Student: How can a nanobody grip a largely helical surface where greasy side chains lie among both acidic and basic ones? That is the problem posed by our target, the negative modulator of initiation of replication from Gammaproteobacteria.

Target: MIRKQSDEVMQKTITKLESLLNSEEFKQENKAVVRFLNILTILYRTNPEGFALATESLQGRTRVYFARDEGTLLMAGNHTKPKQIPDTPYWVITNTNSGRKMLMLEGAMQSMHLPEELIEQVRSYFTAN

Starting binder: EVQLVESGGGLVQAGGFLRLSCELRGSTIGLYTMAWFRQAPGKEREFVAGMDEYTNYAEFVKGRFTISRDNAKSTVYLQMSSLKPEDTAIYFCARLRAFPRSFSVSDALYWGRGTQVTVSS

Co-folded model of the target and the binder:
Amino acid sequence: MIRKQSDEVMQKTITKLESLLNSEEFKQENKAVVRFLNILTILYRTNPEGFALATESLQGRTRVYFARDEGTLLMAGNHTKPKQIPDTPYWVITNTNSGRKMLMLEGAMQSMHLPEELIEQVRSYFTAN
Amino acid sequence: EVQLVESGGGLVQAGGFLRLSCELRGSTIGLYTMAWFRQAPGKEREFVAGMDEYTNYAEFVKGRFTISRDNAKSTVYLQMSSLKPEDTAIYFCARLRAFPRSFSVSDALYWGRGTQVTVSS
Repeated sequence: MIRKQSDEVMQKTITKLESLLNSEEFKQENKAVVRFLNILTILYRTNPEGFALATESLQGRTRVYFARDEGTLLMAGNHTKPKQIPDTPYWVITNTNSGRKMLMLEGAMQSMHLPEELIEQVRSYFTAN
Repeated sequence: EVQLVESGGGLVQAGGFLRLSCELRGSTIGLYTMAWFRQAPGKEREFVAGMDEYTNYAEFVKGRFTISRDNAKSTVYLQMSSLKPEDTAIYFCARLRAFPRSFSVSDALYWGRGTQVTVSS
């Protein structure tokens, strides 16, 4: 039962994220930070518990990437540029380059057990030719 | 597909040195954590050295081995010096998950086939 529910939640995330990645609106978006936040929104909305665990798994000893409030991220370093992930209780730093944003997404998706093929599809939006 | 190819192993006398190489194919090294592990006969595979923005070394090899990378060649190196017979093992290159927690075997997502290092007295 628990394993079956986990598979259903994972498939929901896969379906919703594929829909986002294939949409014309997402394909036309030129700003990495907007793509980053849109993907994080889907990860949370389809699997809030998995997302919460993912944010904990991405905490480094010297860097704080996610928090439940802006102030924590403002204090976490210089010019972190926190933004609220839309329609979620989470904030994320955005002062990172595209490669770091992709690494954060990859780490979250790996923690949420999403398939490598989907991670590669996301990566194509954050890496240069 | 991601592939890791190790080279540079061999037979060396105690006190000697070797340089291991690991070429990453099918991906760039980028910001990924690359690591070396080793496995001696009858023992479990253990972390040796890892590198992303920072370097990390197992206690038993600190000071004798140096990990480095050449991103242009997609290659990671392990410079080994002051080698001892207990360093005899198969050395494996690995690419770890994003944000590895413990630098344990469970953090490794991709493995090379390994290269044998044999240190004779």

Tutor: Every structure and binding effect here is computed, not measured. Numbering runs sequentially along each chain, without an antibody scheme. Each round starts from the running best and is compared with it, and only improvements carry forward.

Student: Could Glu53Pro cost the binder some of its grip?

Tutor: Yes, the predicted grip loosens. Glu53, in CDR2, forms a salt bridge with the target's Arg100. Proline has no charge and restricts the backbone, either of which may matter, though the variant cannot be placed reliably.

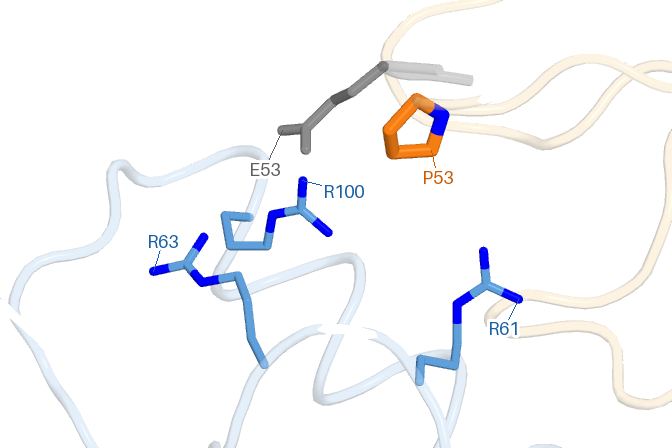
Glu53Pro, with the old side chain gray, the new one orange, and target Arg61, Arg63 and Arg100 blue. Here and below, any dashes link polar atoms that lie close in one sampled model; the discussion ignores those that don't recur across predictions.

Student: Briefly: Tyr54Leu and binding?

Tutor: Essentially no predicted effect. In CDR2, tyrosine grazes target Thr62, while leucine rests against both Arg61 and Thr62. That extra contact brings no evident gain.

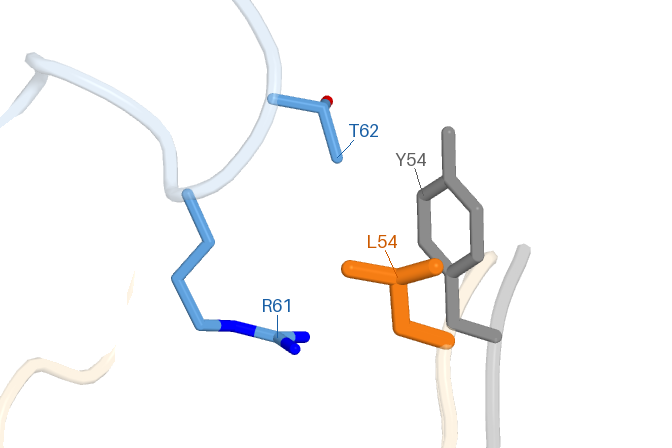
Tyr54Leu beside target Arg61 and Thr62.

Student: Explain what Leu31Glu with Tyr110Lys does to binding.

Tutor: The pair impairs predicted binding. Leu31, in CDR1, lies against target Gly99 and Arg100. Glutamate keeps both contacts, reaches Leu103 and pairs with Arg100's charge. In CDR3, lysine loses tyrosine's faint contact with target Glu116. Perhaps the new salt bridge cannot repay stripping water from glutamate, but either change could be responsible.

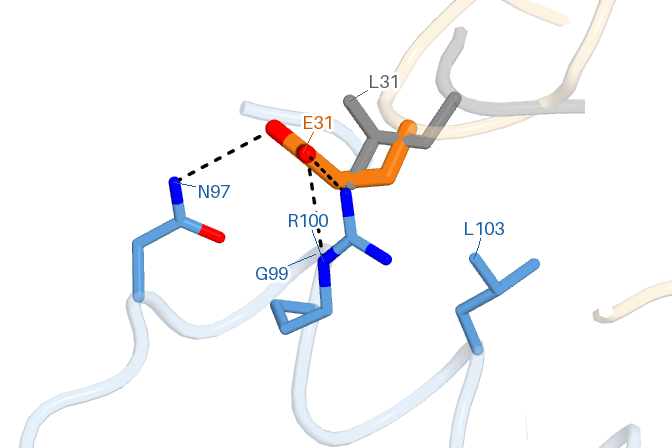
Leu31Glu with target Gly99, Arg100 and Leu103.

Student: Could Tyr32Ser with Tyr54Leu loosen the grip?

Tutor: No, the modelled grip tightens, and both enter the running best. Tyr32, in CDR1, leans on target Leu103 and Glu106 and hydrogen-bonds to Glu106 and Arg123. Serine only brushes Leu103 and Glu106, and the binder's Leu54 makes no lasting contact. Binder Phe99 also lets go of target Met104.

However, binder Val2 now meets target Glu120, and binder Ser27 hydrogen-bonds to Glu120 and Arg123. Since Tyr54Leu alone is neutral, the smaller residue at 32 may let CDR1 settle differently, although Tyr32Ser is not tested alone.

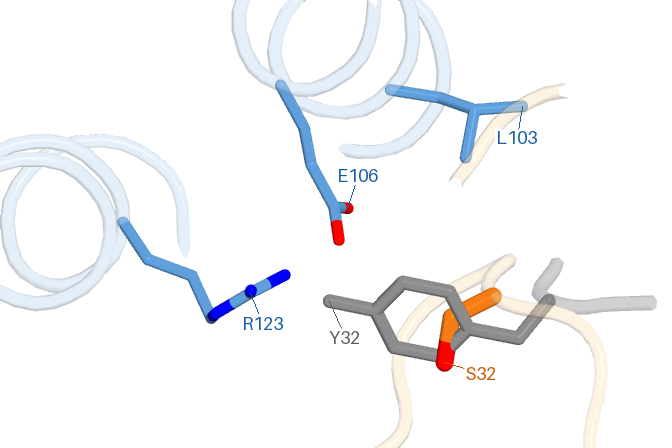
Tyr32Ser with target Leu103, Glu106 and Arg123.

Student: Briefly: Glu53Gln plus Arg95Tyr?

Tutor: They greatly impair predicted binding. In the running best, Glu53 pairs with target Arg100, and CDR3's Arg95 pairs with target Glu120 despite the like charge of Arg123 nearby. Removing both binder charges plausibly costs both bridges, but there is no dependable structure to confirm it.

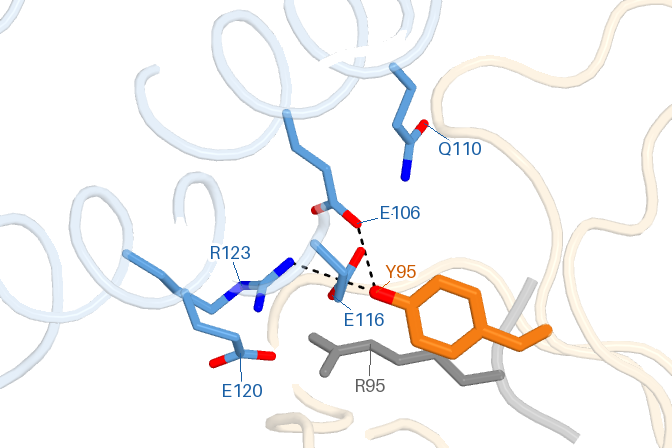
Arg95Tyr with target Glu106, Glu116, Glu120 and Arg123.

Student: Explain what Ser27Arg with Ser32Asp does.

Tutor: Computed binding falls sharply. Arginine trades Ser27's hydrogen bonds for a salt bridge to target Glu120, but presses against positive Arg123. Aspartate puts a negative charge by target Glu106, where serine was neutral. Binder Arg95 switches from Glu120 to Glu106, and binder Val2 and Thr28 lose contacts. Repulsion at either changed position could contribute.

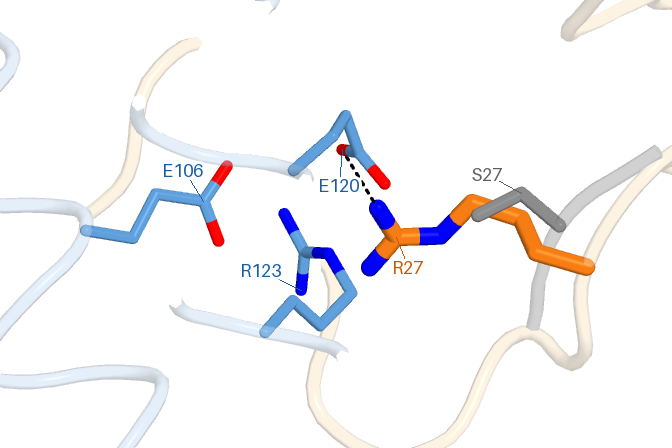
Ser27Arg, with the old binder overlaid on the new pose, near target Glu106, Glu120 and Arg123.

Student: Could Leu31Asp with Glu53Asp cost some grip?

Tutor: Yes, the predicted grip loosens greatly. Asp53 still bridges to target Arg100, but Asp31 touches only Gly99, losing leucine's contact with Arg100. Binder Asp52 also swaps target Arg61 for Arg100. Lost nonpolar contact or the shorter reach at 53 may be to blame.

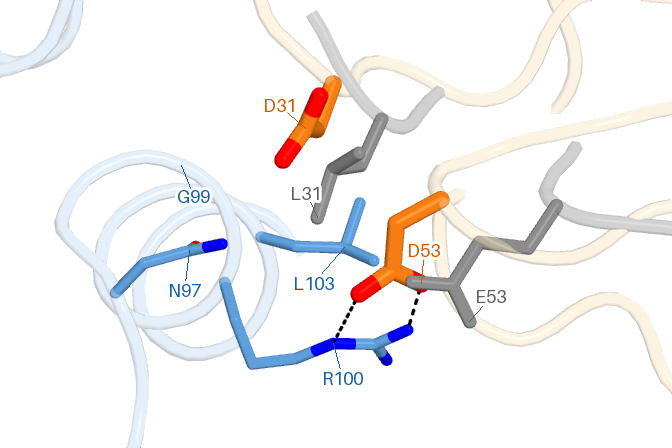
Leu31Asp and Glu53Asp with target Gly99, Arg100 and Leu103.

Student: In short: Gly30Glu and binding?

Tutor: It is predicted to be far weaker. Gly30, in CDR1, has no stable target contact, and the variant's placement is uncertain, so contacts do not explain this. The loop may need a backbone shape that glycine adopts easily.

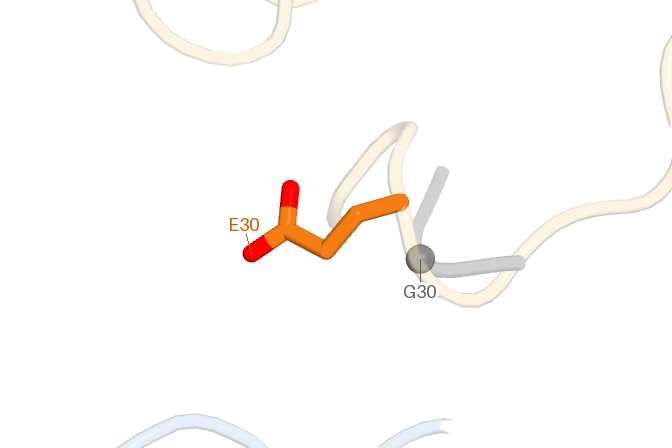
Gly30Glu, with no target residue close enough to draw.

Student: Explain the effect of Leu31Ile with Arg95Gln.

Tutor: They severely impair modelled binding, leaving no trustworthy arrangement. Isoleucine branches nearer the backbone and may fit target Gly99 and Arg100 less well than leucine, while glutamine cannot keep Arg95's salt bridge to target Glu120. Their effects cannot be separated.

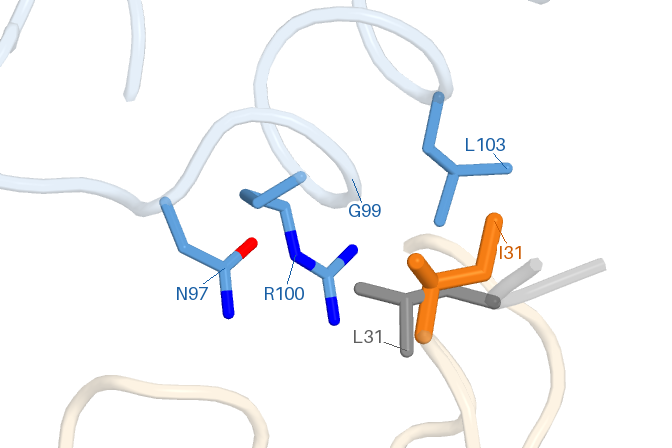
Leu31Ile near target Gly99, Arg100 and Leu103.

Student: Could Phe99Leu weaken the hold?

Tutor: Yes, the predicted hold is much weaker. This CDR3 ring nestles among target Leu58, Tyr65, Leu103 and Gly107. Leucine loses Gly107 and picks up Arg100 and Met104, but the binder shifts. Its Arg95 gains salt bridges, while its Val2 and Thr28 lose contacts and its Ser27 releases target Arg123. The broad, flat ring probably seats the binder in a way leucine cannot.

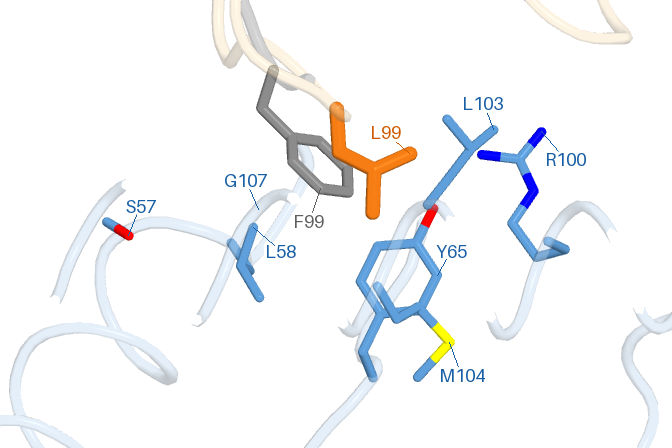
Phe99Leu among target Leu58, Tyr65, Leu103, Met104 and Gly107.

Student: Briefly: Ser32Leu plus Glu53Tyr?

Tutor: Expected binding is far worse. Tyrosine removes the charge that pairs with target Arg100, and leucine adds bulk where serine skims target Leu103 and Glu106. Either could hurt, but the new contacts are too uncertain to read.

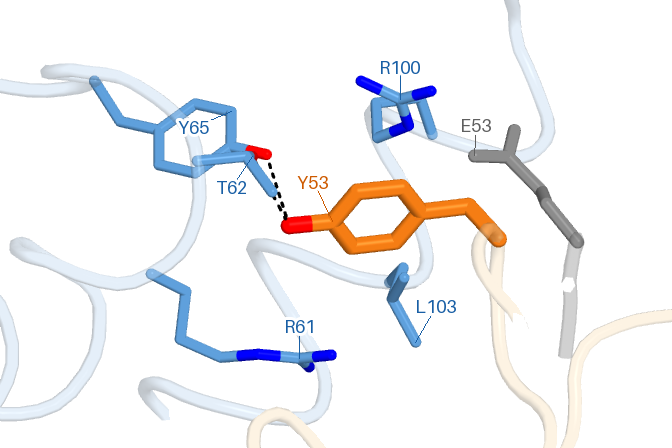
Glu53Tyr with target Arg61, Thr62, Tyr65 and Arg100.

Student: Explain what Glu53Trp with Phe103Ala does.

Tutor: They strongly impair predicted binding. Tryptophan gives up the bridge to target Arg100 and merely grazes Thr62. In CDR3, alanine loses binder Phe103's light touch on target Arg61, and binder Asp52 loses its bridge to that arginine. The missing charge pairs are a likely cause, though neither change is isolated.

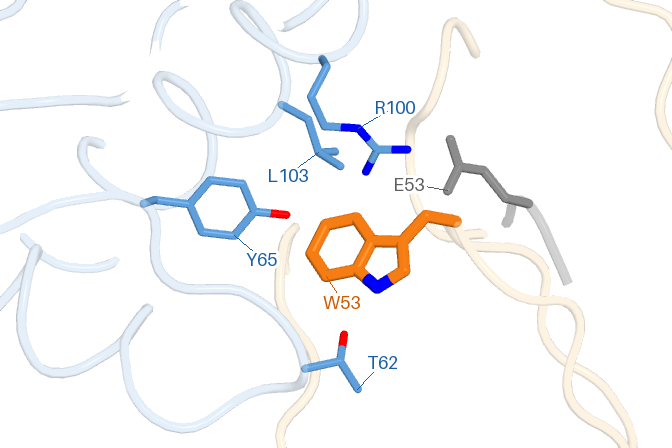
Glu53Trp with target Thr62, Tyr65 and Arg100.

Student: Could Ser27Asp cost the binder some grip?

Tutor: Yes, a great deal in the prediction, which yields no reliable complex. Serine's neutral hydroxyl hydrogen-bonds to both Glu120 and Arg123 on the target. Aspartate would presumably repel Glu120, much as arginine here may repel Arg123.

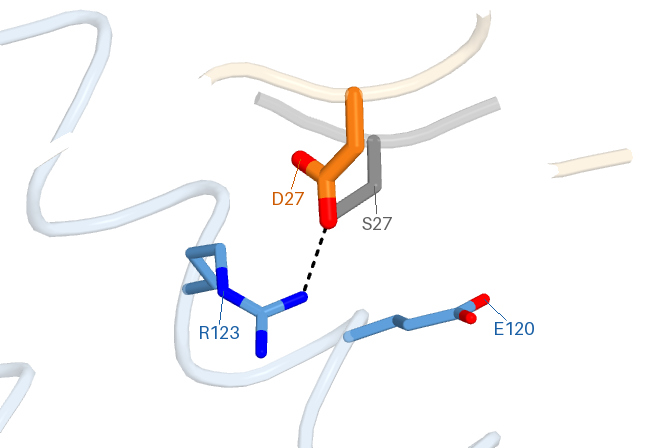
Ser27Asp beside target Glu120 and Arg123.

Student: Briefly: Leu31Tyr plus Ser32Tyr?

Tutor: Computed binding drops steeply. Leu31 sits against target Gly99 and Arg100, and Ser32 lies near Leu103 and Glu106. Adjacent rings may crowd that helix, though no firm placement emerges. The starting binder accommodates Tyr32, so that residue alone may not explain the drop.

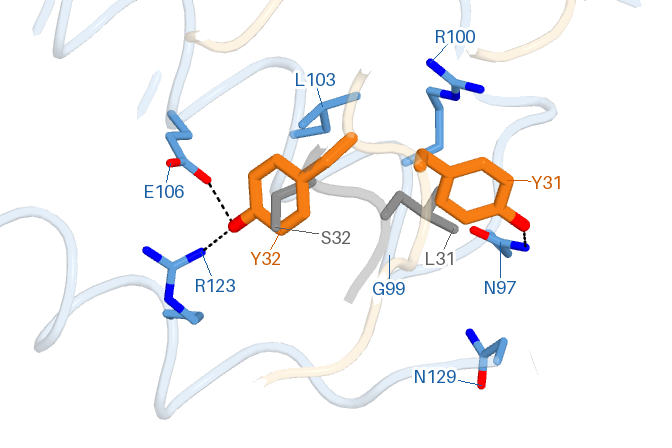
Leu31Tyr and Ser32Tyr with target Gly99, Arg100, Leu103 and Glu106.

Student: Explain what Leu109Ile does to binding.

Tutor: It enhances predicted binding and joins the running best. In CDR3, leucine scarcely reaches target Gln110 and Glu116, whereas isoleucine settles against Glu116. Its different branching seems to fit there well enough to outweigh two losses: binder Tyr110's contact with Glu116 and binder Asp52's bridge to target Arg61.

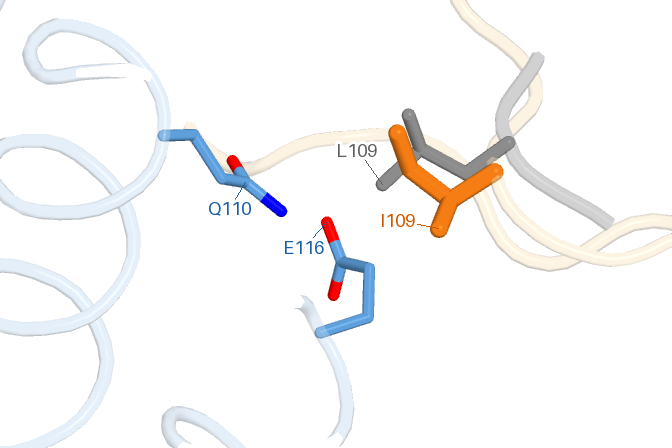
Leu109Ile beside target Gln110 and Glu116.

Student: Could Gly26Asn loosen the grip?

Tutor: No, the predicted grip stays about as before, so glycine remains. Either residue at this CDR1 position only brushes target Glu120, suggesting there is room for the amide but little for it to gain.

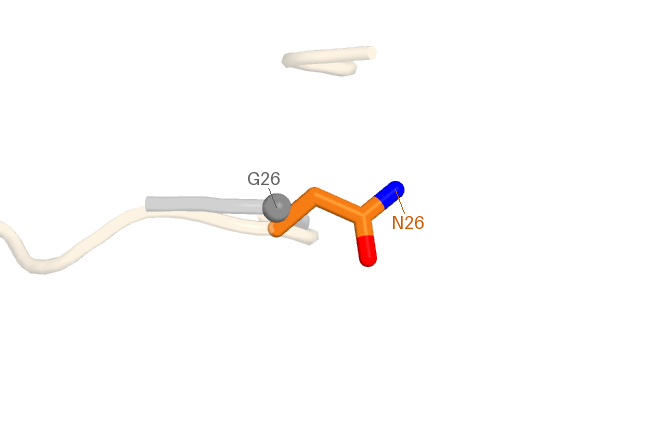
Gly26Asn, with no target residue near enough to draw.

Student: Which design is best overall?

Tutor: The one carrying Tyr32Ser, Tyr54Leu and Leu109Ile. It is predicted to bind far better than the start, with a confidently modelled interface.

Final binder: EVQLVESGGGLVQAGGFLRLSCELRGSTIGLSTMAWFRQAPGKEREFVAGMDELTNYAEFVKGRFTISRDNAKSTVYLQMSSLKPEDTAIYFCARLRAFPRSFSVSDAIYWGRGTQVTVSS

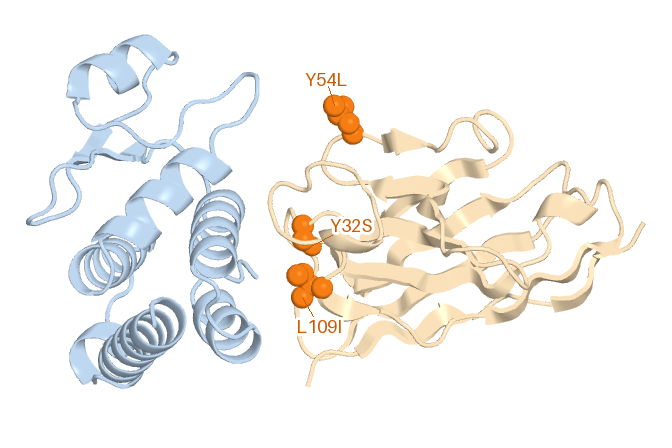
The final complex, with the target pale blue, the binder pale orange and side chains that differ from the start as orange spheres.

Student: What does this target want from a binder?

Tutor: The predictions favor an aromatic Phe99 in the target's patch of Leu58, Tyr65, Leu103, Met104 and Gly107. Beside it, binder Ala98 touches Leu103 and Glu106 and makes a backbone hydrogen bond to Gln110. Around that core, they favor Glu53 opposite target Arg100, a small neutral Ser27 between target Glu120 and Arg123, and Ile109 against target Glu116.

Paired changes suggest, less directly, keeping Arg95 opposite target Glu120, leucine at binder position 31 and a small residue at 32. The predictions argue against charging position 27, removing the acid at 53, swapping the ring at 99 for leucine, or putting glutamate in place of Gly30. On a surface of such mixed charge, a new salt bridge has to be weighed against its neighbours and the contacts it displaces.